# Mutating a nanobody against a cadherin domain of human Protocadherin Fat 4

Target, a cadherin domain of human Protocadherin Fat 4: TQPKYITILKEGEPIGTNVISIEAASPRGSEAPVEYYIVSVRCEEKTVGRLFTIGRHTGIIQTAAILDREQGACLYLVDVYAIEKSTAFPRTQRAEVEITLQDINDNPPVF

Starting nanobody, numbered sequentially along its chain: DVQLVESGGGLVQPGGSLRLSCAASGFTDDLVIMSWFRQAPGKEREFIGAIIVLNDVTYYAVSEKGRFTISRDNSKNTLYLQMNSLRPEDTAVYYCAAFDRRNERPDFDELDYWGQGTLVTVSS

The predicted pose of the binder on its target:
């Protein structure tokens, strides 16, 4: 199974708001640095646009748009690929990030 | 289904340039990564690079030294490989490949769709 990250994002946060950090280990440790890429973002089954970015070397996911509930209460599914750059056949790991968009006044869930 | 068709291969002199195209047709809505590979006679298939469909971010193999550029025309579902400063060792069959977001095992050597290949020969 792939790693799965779950987090909450309050609606209306500014562009560039930190959402969550992803960490993937290279099978070779620090000898093969890992780069992170978002490859898809979905709201349920519908592919949506560029709502999030990820730091290529940091794995930090940030908002790239102001998200509000007028687009519906959405569970965003973000597919992140971690790619080991130093190999002739790059090895990849996929991580799925679930981001729940909440009303400002909702009680936050706990991990 | 998705079909991938490469074109643009041919004979070119050392130092020359060539642009390969890969047309994607069929149900392409779930494609998330498109890639170029090549295979020289008697050698293993070699990854060249990839482009992420969502945002056109490119990723190149570590061995790539900046002679090749990957791009995409979103309106035509077409992937390109611009090859410059070609050398005899670039002689190979060049393949376009693509990855569907629904695949749970996203290794670059197990991509979902492959084209038939286009031959590039670099020789004087």
């Amino acid at each position: 199974t792939q790693p799965k990250y779950i987090t909450i994002l309050k609606e209306g946060e500014p562009i560039g708001t930190n959402v969550i950090s992803i960490e993937a280990a290279s099978p070779r440790g620090s000898e093969a640095p890992v780069e992170y890429y978002i490859v898809s973002v979905r709201c349920e089954e519908k592919t949506v646009g560029r709502l999030f970015t990820i730091g290529r070397h940091t794995g930090i996911i940030q908002t790239a748009a102001i998200l509000d509930r007028e687009q519906g209460a959405c569970l965003y599914l973000v597919d992140v690929y971690a790619i080991e750059k130093s190999t002739a056949f790059p090895r990849t790991q996929r991580a799925e990030v679930e981001i729940t968009l909440q009303d400002i006044n909702d009680n936050p869930p706990v991990f | 289904d998705v079909q991938l068709v490469e074109s643009g291969g041919g004979l070119v002199q050392p130092g020359g340039s060539l642009r390969l195209s890969c047309a994607a047709s069929g149900f392409t809505d779930d494609l998330v990564i498109m890639s170029w590979f090549r295979q020289a006679p008697g050698k293993e298939r070699e990854f060249i690079g990839a482009i992420i469909v969502l945002n056109d971010v490119t990723y190149y193999a570590v061995s790539e030294k900046g002679r090749f550029t990957i791009s995409r025309d979103n309106s035509k579902n077409t992937l390109y490989l611009q090859m410059n400063s070609l050398r005899p060792e670039d002689t190979a069959v060049y393949y376009c490949a693509a990855f569907d977001r629904r695949n749970e095992r996203p290794d670059f050597d197990e991509l979902d769709y492959w084209g038939q290949g286009t031959l590039v020969t670099v020789s004087s």

All structures and binding effects described here were computed rather than measured.

## 1. N55Q+N103Y

N55Q+N103Y came out behind the starting design in the prediction. In the binder's CDR2, N55 had rested against target R50, whereas Q55 reached target Y37 and I38 and hydrogen-bonded to the I38 backbone. In CDR3, Y103 lost the faint contact N103 had made with target R94. Neither mutation could be blamed separately.

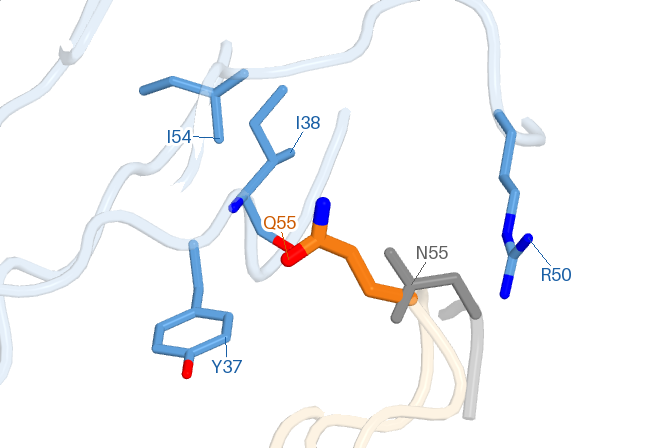
N55Q, with the old side chain in gray, the new in orange, and target Y37, I38, R50 and I54 in blue. The close-ups each come from a single predicted structure, whose polar contacts are dashed; the description keeps to bonds found in a majority of the models.

## 2. N55Y

N55Y increased predicted affinity over the start and became the running best. The tyrosine kept asparagine's contact with target R50, lay against target I38 and hydrogen-bonded to the backbone of target F52. Binder D56 also gained a salt bridge to R50. A long ring with a polar tip appeared to suit this mixed surface.

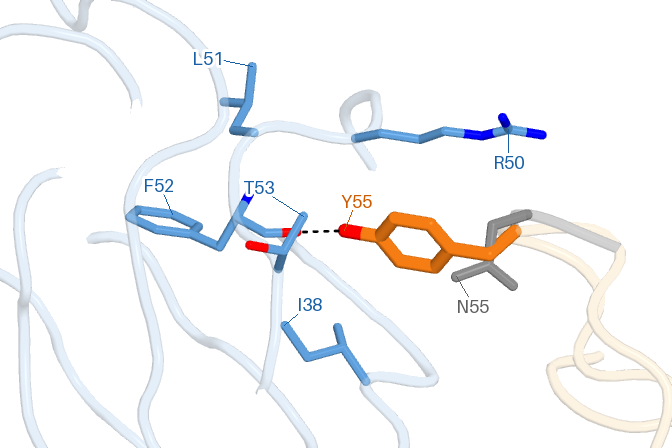
N55Y beside target I38, R50 and F52.

## 3. R101Y

With R101Y, predicted affinity decreased sharply. The CDR3 arginine had sat against target R42, a like charge, while the tyrosine instead met target V39 and bonded to its backbone. Relieving a repulsion would ordinarily help, so these contacts did not explain the loss.

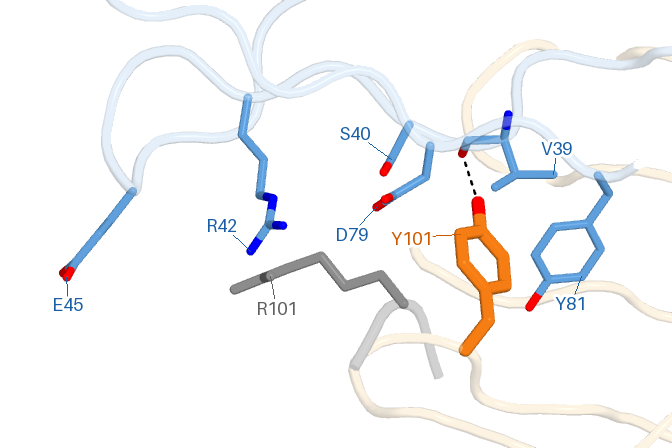
R101Y with target V39, R42, E45 and Y81.

## 4. I52L

I52L fell far behind the running best in the prediction. This CDR2 isoleucine had touched both Y37 and V39 on a target strand, but leucine reached only Y37. Moving the side-chain branch probably spoiled a close hydrophobic fit.

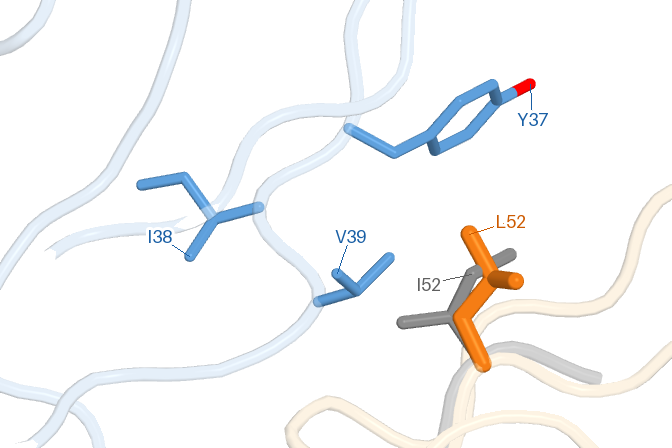
I52L next to target Y37, I38 and V39.

## 5. Y59H

Predicted affinity decreased with Y59H. The CDR2 tyrosine had covered target Y37, I83, K85 and P90, while the smaller, more polar histidine held no lasting contact. The binder shifted, and its D56 lost the salt bridge to target R50, suggesting that the larger ring helped set its orientation.

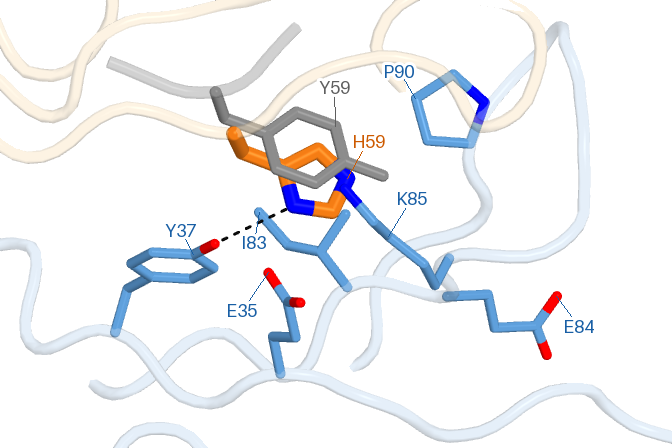
Y59H among target Y37, I83, K85 and P90.

## 6. F99R+R101Y

F99R+R101Y came out ahead in the prediction, and both mutations joined N55Y in the running best. In CDR3, the nonpolar contact of F99 with target Y81 gave way to a hydrogen bond from R99. Binder Y101 lay against target R42 without arginine's repulsion.

R101Y alone had been very costly in design 3, so its effect depended on position 99. F99R was never tried alone.

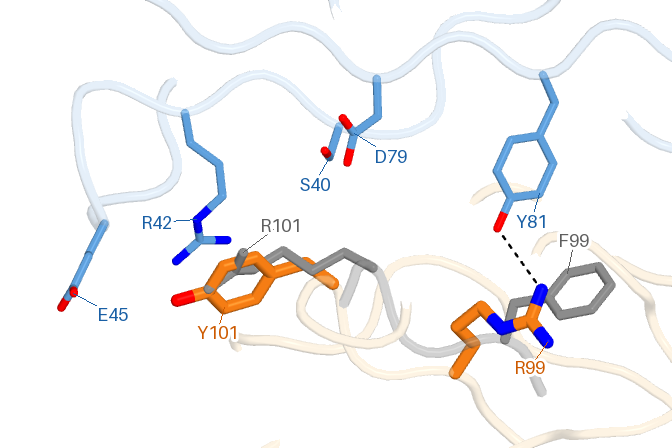
F99R+R101Y with target R42, E45, D79 and Y81.

## 7. L54I

L54I lowered predicted affinity. The CDR2 leucine had nestled among target S40, V41, G49 and R50. Isoleucine kept the backbone hydrogen bond to R50, but its side chain met only target V39 and V41. Branching closer to the backbone seemed to fit less well between the target's strand and loop.

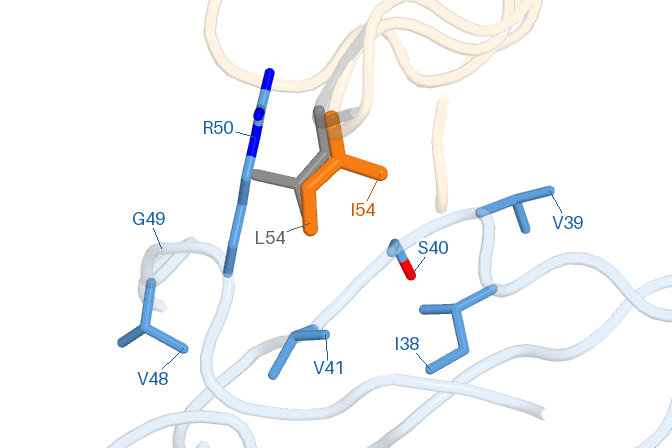
L54I near target V39, S40, V41, G49 and R50.

## 8. V32A+P106R

The prediction placed V32A+P106R behind the running best. Binder position 32, in CDR1, only grazed the target with either residue. In CDR3, P106 had lain against target Y81, T92, Q93 and R94, whereas the flexible arginine merely brushed T92. That loss was the likelier cause, although this design did not separate the mutations.

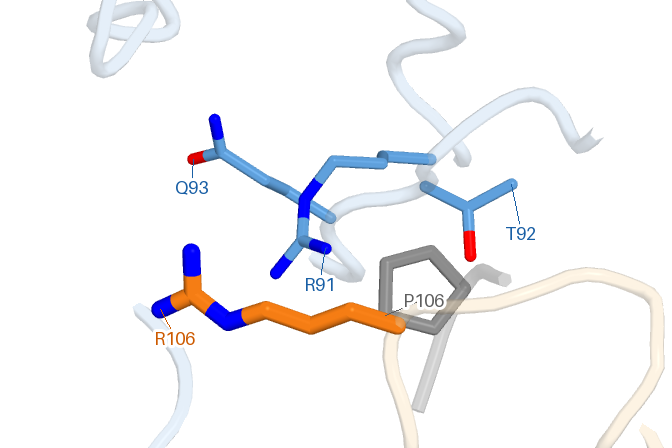
P106R with target R91, T92 and Q93, the old binder laid onto the new pose.

## 9. L54W

L54W brought a large decrease in predicted affinity. Tryptophan kept leucine's contact with target R50 but lost target S40, V41 and G49, as well as the backbone hydrogen bond. The links from binder Y55 to target F52 and from binder D56 to R50 also disappeared. The indole was probably too bulky to let CDR2 settle.

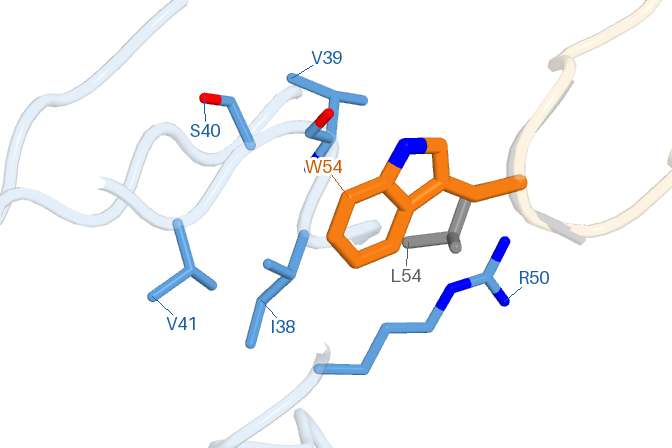
L54W with target S40, V41 and R50, the old binder superposed on the new pose.

## 10. I33Y+R99I

I33Y+R99I came out behind in the prediction. The CDR1 residue at 33 touched target Y81 both before and after. Binder I99 only skimmed Y81 and could not replace arginine's hydrogen bond, while binder E104 lost contact with target R94. The missing bond may have mattered, but so may the added bulk at 33.

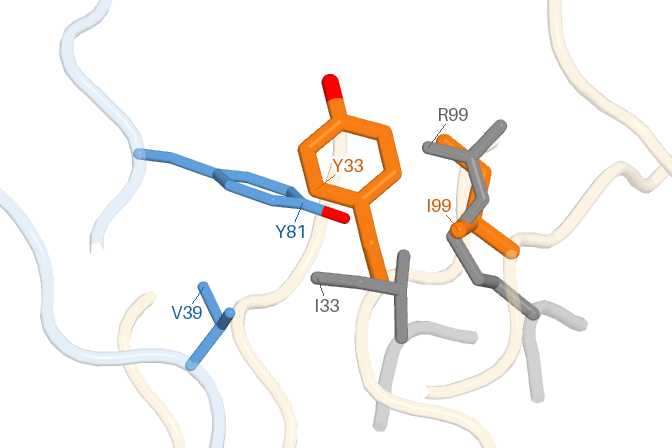
I33Y+R99I beside target V39 and Y81.

## 11. L54F+R99E

Predicted affinity decreased steeply for L54F+R99E. Binder F54 kept most of leucine's contacts, exchanging target G49 for V39 and T47, and binder E99 still hydrogen-bonded to target Y81. The salt bridge from binder D56 to target R50 was lost. Extra bulk or reversed charge could have been responsible, and the contacts did not account for so large a drop.

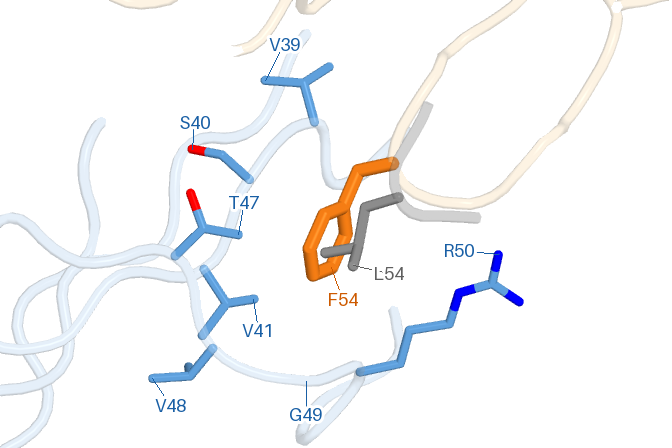
L54F among target V39, S40, V41, T47, G49 and R50.

## 12. R99E+E104L

R99E+E104L left predicted affinity about unchanged and was not carried forward. Binder E99 lost arginine's bond to target Y81. Further along CDR3, L104 gave up a backbone bond to target Q2, formed one to target R94 and added contact with target D79. Gains and losses may have cancelled, or both may have been small.

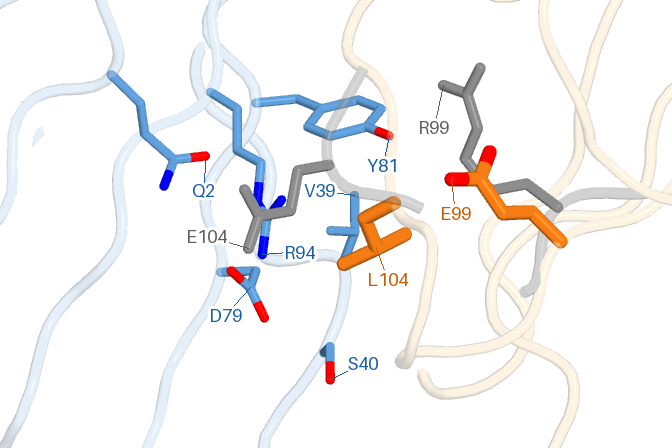
R99E+E104L with target Q2, D79, Y81 and R94.

## 13. D109F

D109F increased predicted affinity and was added to the running best. The CDR3 aspartate had made no persistent contact, whereas phenylalanine settled against target I83, P90 and T92. Covering this largely nonpolar patch with a ring plausibly drove the gain.

Other CDR3 contacts changed too. Binder Y101 bonded to the backbone of target E45, and binder E104 formed a salt bridge with target R94, though near the like charge of target E96. Binder P106 lost packing along the target strand from T92 to R94.

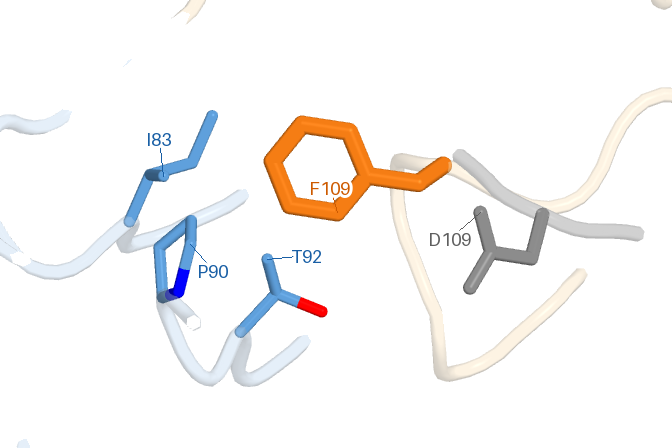
D109F with target I83, P90 and T92, the old binder laid onto the new pose.

## 14. V32A

V32A came out about level with the running best in the prediction and was not kept. Valine had lightly touched target V39 and S40, and alanine still grazed V39. This tolerance pointed again to P106R as the liability in design 8, although the background had since changed.

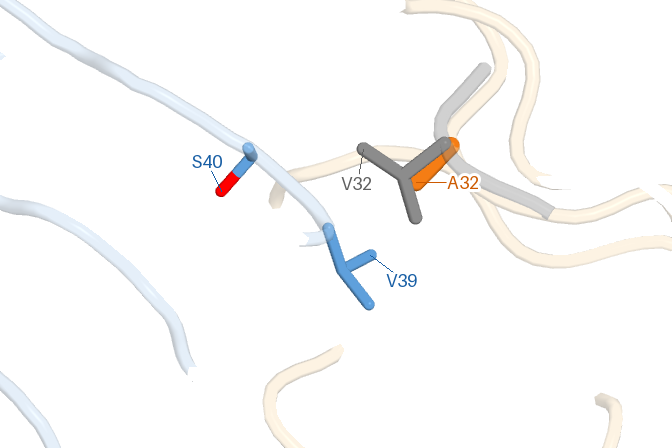
V32A near target V39 and S40.

## 15. V32M

Predicted affinity held steady with V32M, leaving the running best as it was. The longer methionine turned valine's glancing contact with target V39 into a firmer one. Extra packing from this CDR1 position apparently counted for little.

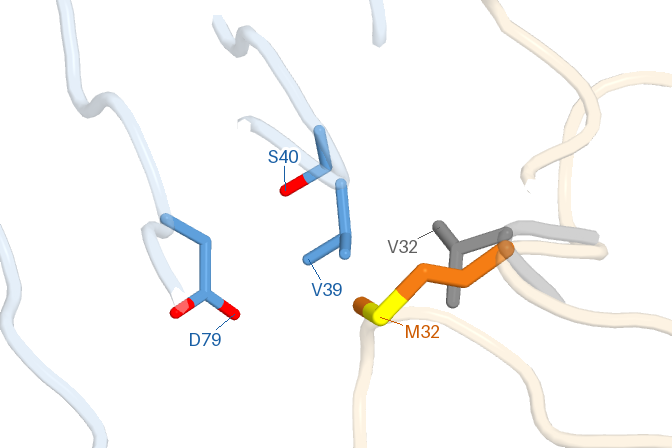
V32M near target V39, S40 and D79.

## 16. Y55N

The reversion Y55N came out far behind in the prediction. Asparagine retained contact with target R50 but lost target I38 and the bond to the target F52 backbone. Neighbouring binder L54 also slipped away from target V41 and G49, suggesting that tyrosine had helped seat this part of CDR2.

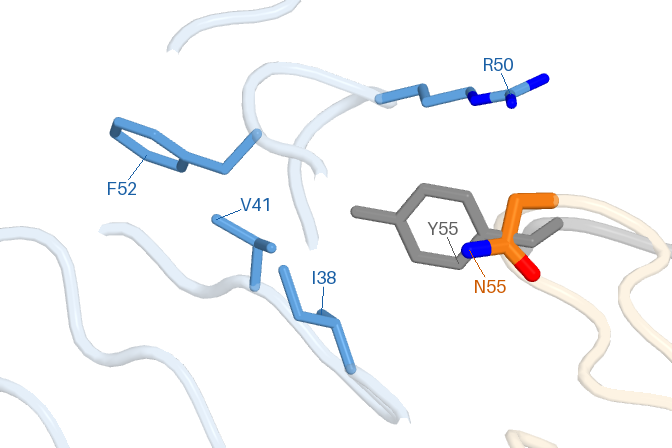
Y55N with target I38, V41, R50 and F52.

## 17. Y55D

Y55D made little difference to predicted affinity, and the running best kept Y55. Like asparagine, aspartate lost target I38 and F52 and touched only target R50, so the ring was not indispensable. Attraction to the positive R50 may have compensated in a way that neutral asparagine could not, although no salt bridge from D55 was seen.

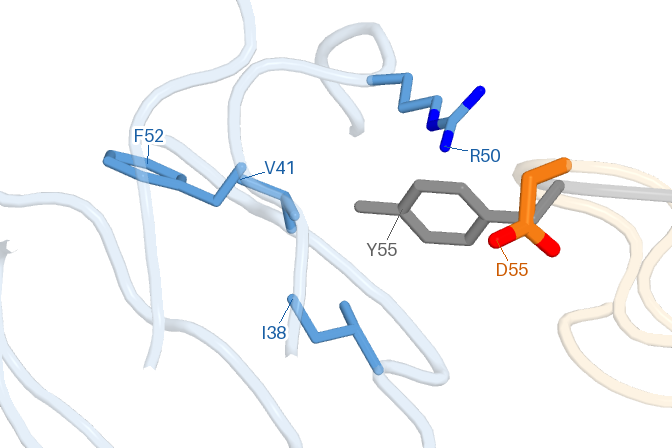
Y55D with target I38, V41, R50 and F52.

## 18. R99D+F108Y

R99D+F108Y greatly decreased predicted affinity. In CDR3, F108 had sat against target V39, Y81, I83 and T92, with a backbone bond to T92, whereas Y108 only skimmed target P90 and T92. Binder D99 lost the bond to Y81, and binder E104 lost its salt bridge to target R94. A hydroxyl may have been unwelcome in that nonpolar site, but its effect was not separated from the charge reversal.

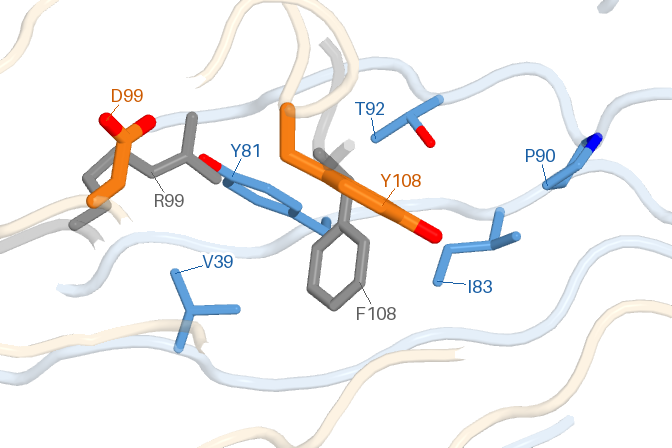
R99D+F108Y among target V39, Y81, I83, P90 and T92.

## 19. R99L+P106N

R99L+P106N trailed the running best in the prediction. Binder L99 made only slight contact with target Y81 in place of the hydrogen bond, while N106 preserved proline's backbone bond to target T92. Binder E104 lost its salt bridge to target R94, and binder F109 left target I83. Either mutation could have unsettled CDR3.

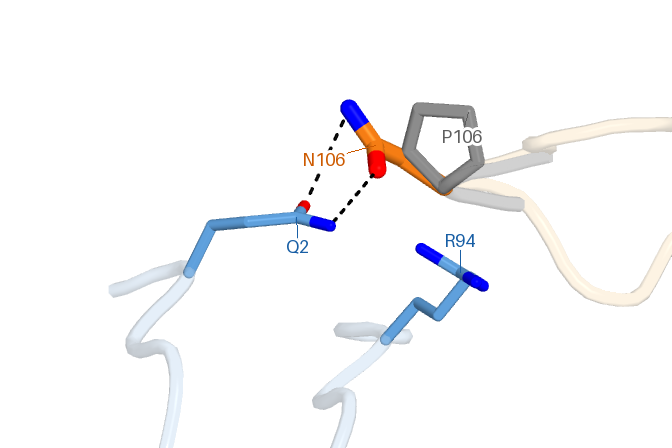
P106N with target Q2 and R94.

## What this target wants from a binder

The best overall was design 13, which carried N55Y+F99R+R101Y+D109F. It came out far ahead of the start in the prediction, with a confidently modelled interface.

Its sequence: DVQLVESGGGLVQPGGSLRLSCAASGFTDDLVIMSWFRQAPGKEREFIGAIIVLYDVTYYAVSEKGRFTISRDNSKNTLYLQMNSLRPEDTAVYYCAARDYRNERPDFFELDYWGQGTLVTVSS

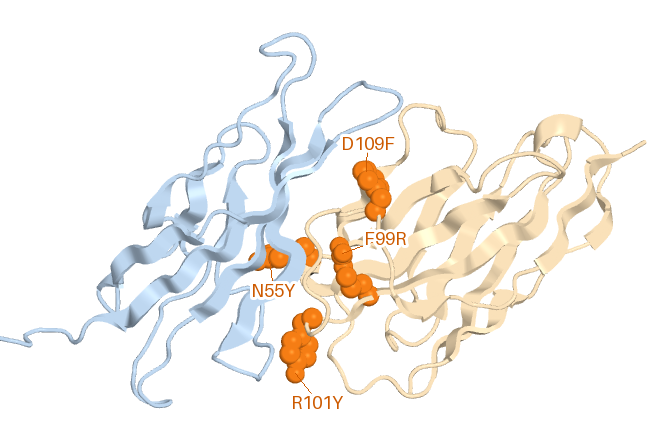
The whole final complex, with the target in pale blue, the binder in pale orange and the side chains that differ from the start as orange spheres.

In CDR2, the predictions favored precise shape: I52 against target Y37 and V39, L54 between target V41 and R50, and Y59 over target Y37 and I83. Even exchanging leucine and isoleucine was costly, as were tryptophan at 54 and histidine at 59. Beside target R50, binder position 55 did much better with tyrosine or aspartate than with asparagine.

In CDR3, they favored phenylalanine at 109 over target I83, P90 and T92, alongside the original binder F108. Tyrosine at 101 against target R42 was favored together with arginine at 99, which bonded to target Y81, but was strongly disfavored with F99. Designs replacing R99 mostly fell behind, including those that also changed F108 or P106, though each had a second mutation and R99E+E104L stayed level.

Binder position 32 in CDR1 accepted alanine, valine or methionine. Overall, the predictions favored preserving the close fit of CDR2 while covering the target's nonpolar patch with CDR3 rings.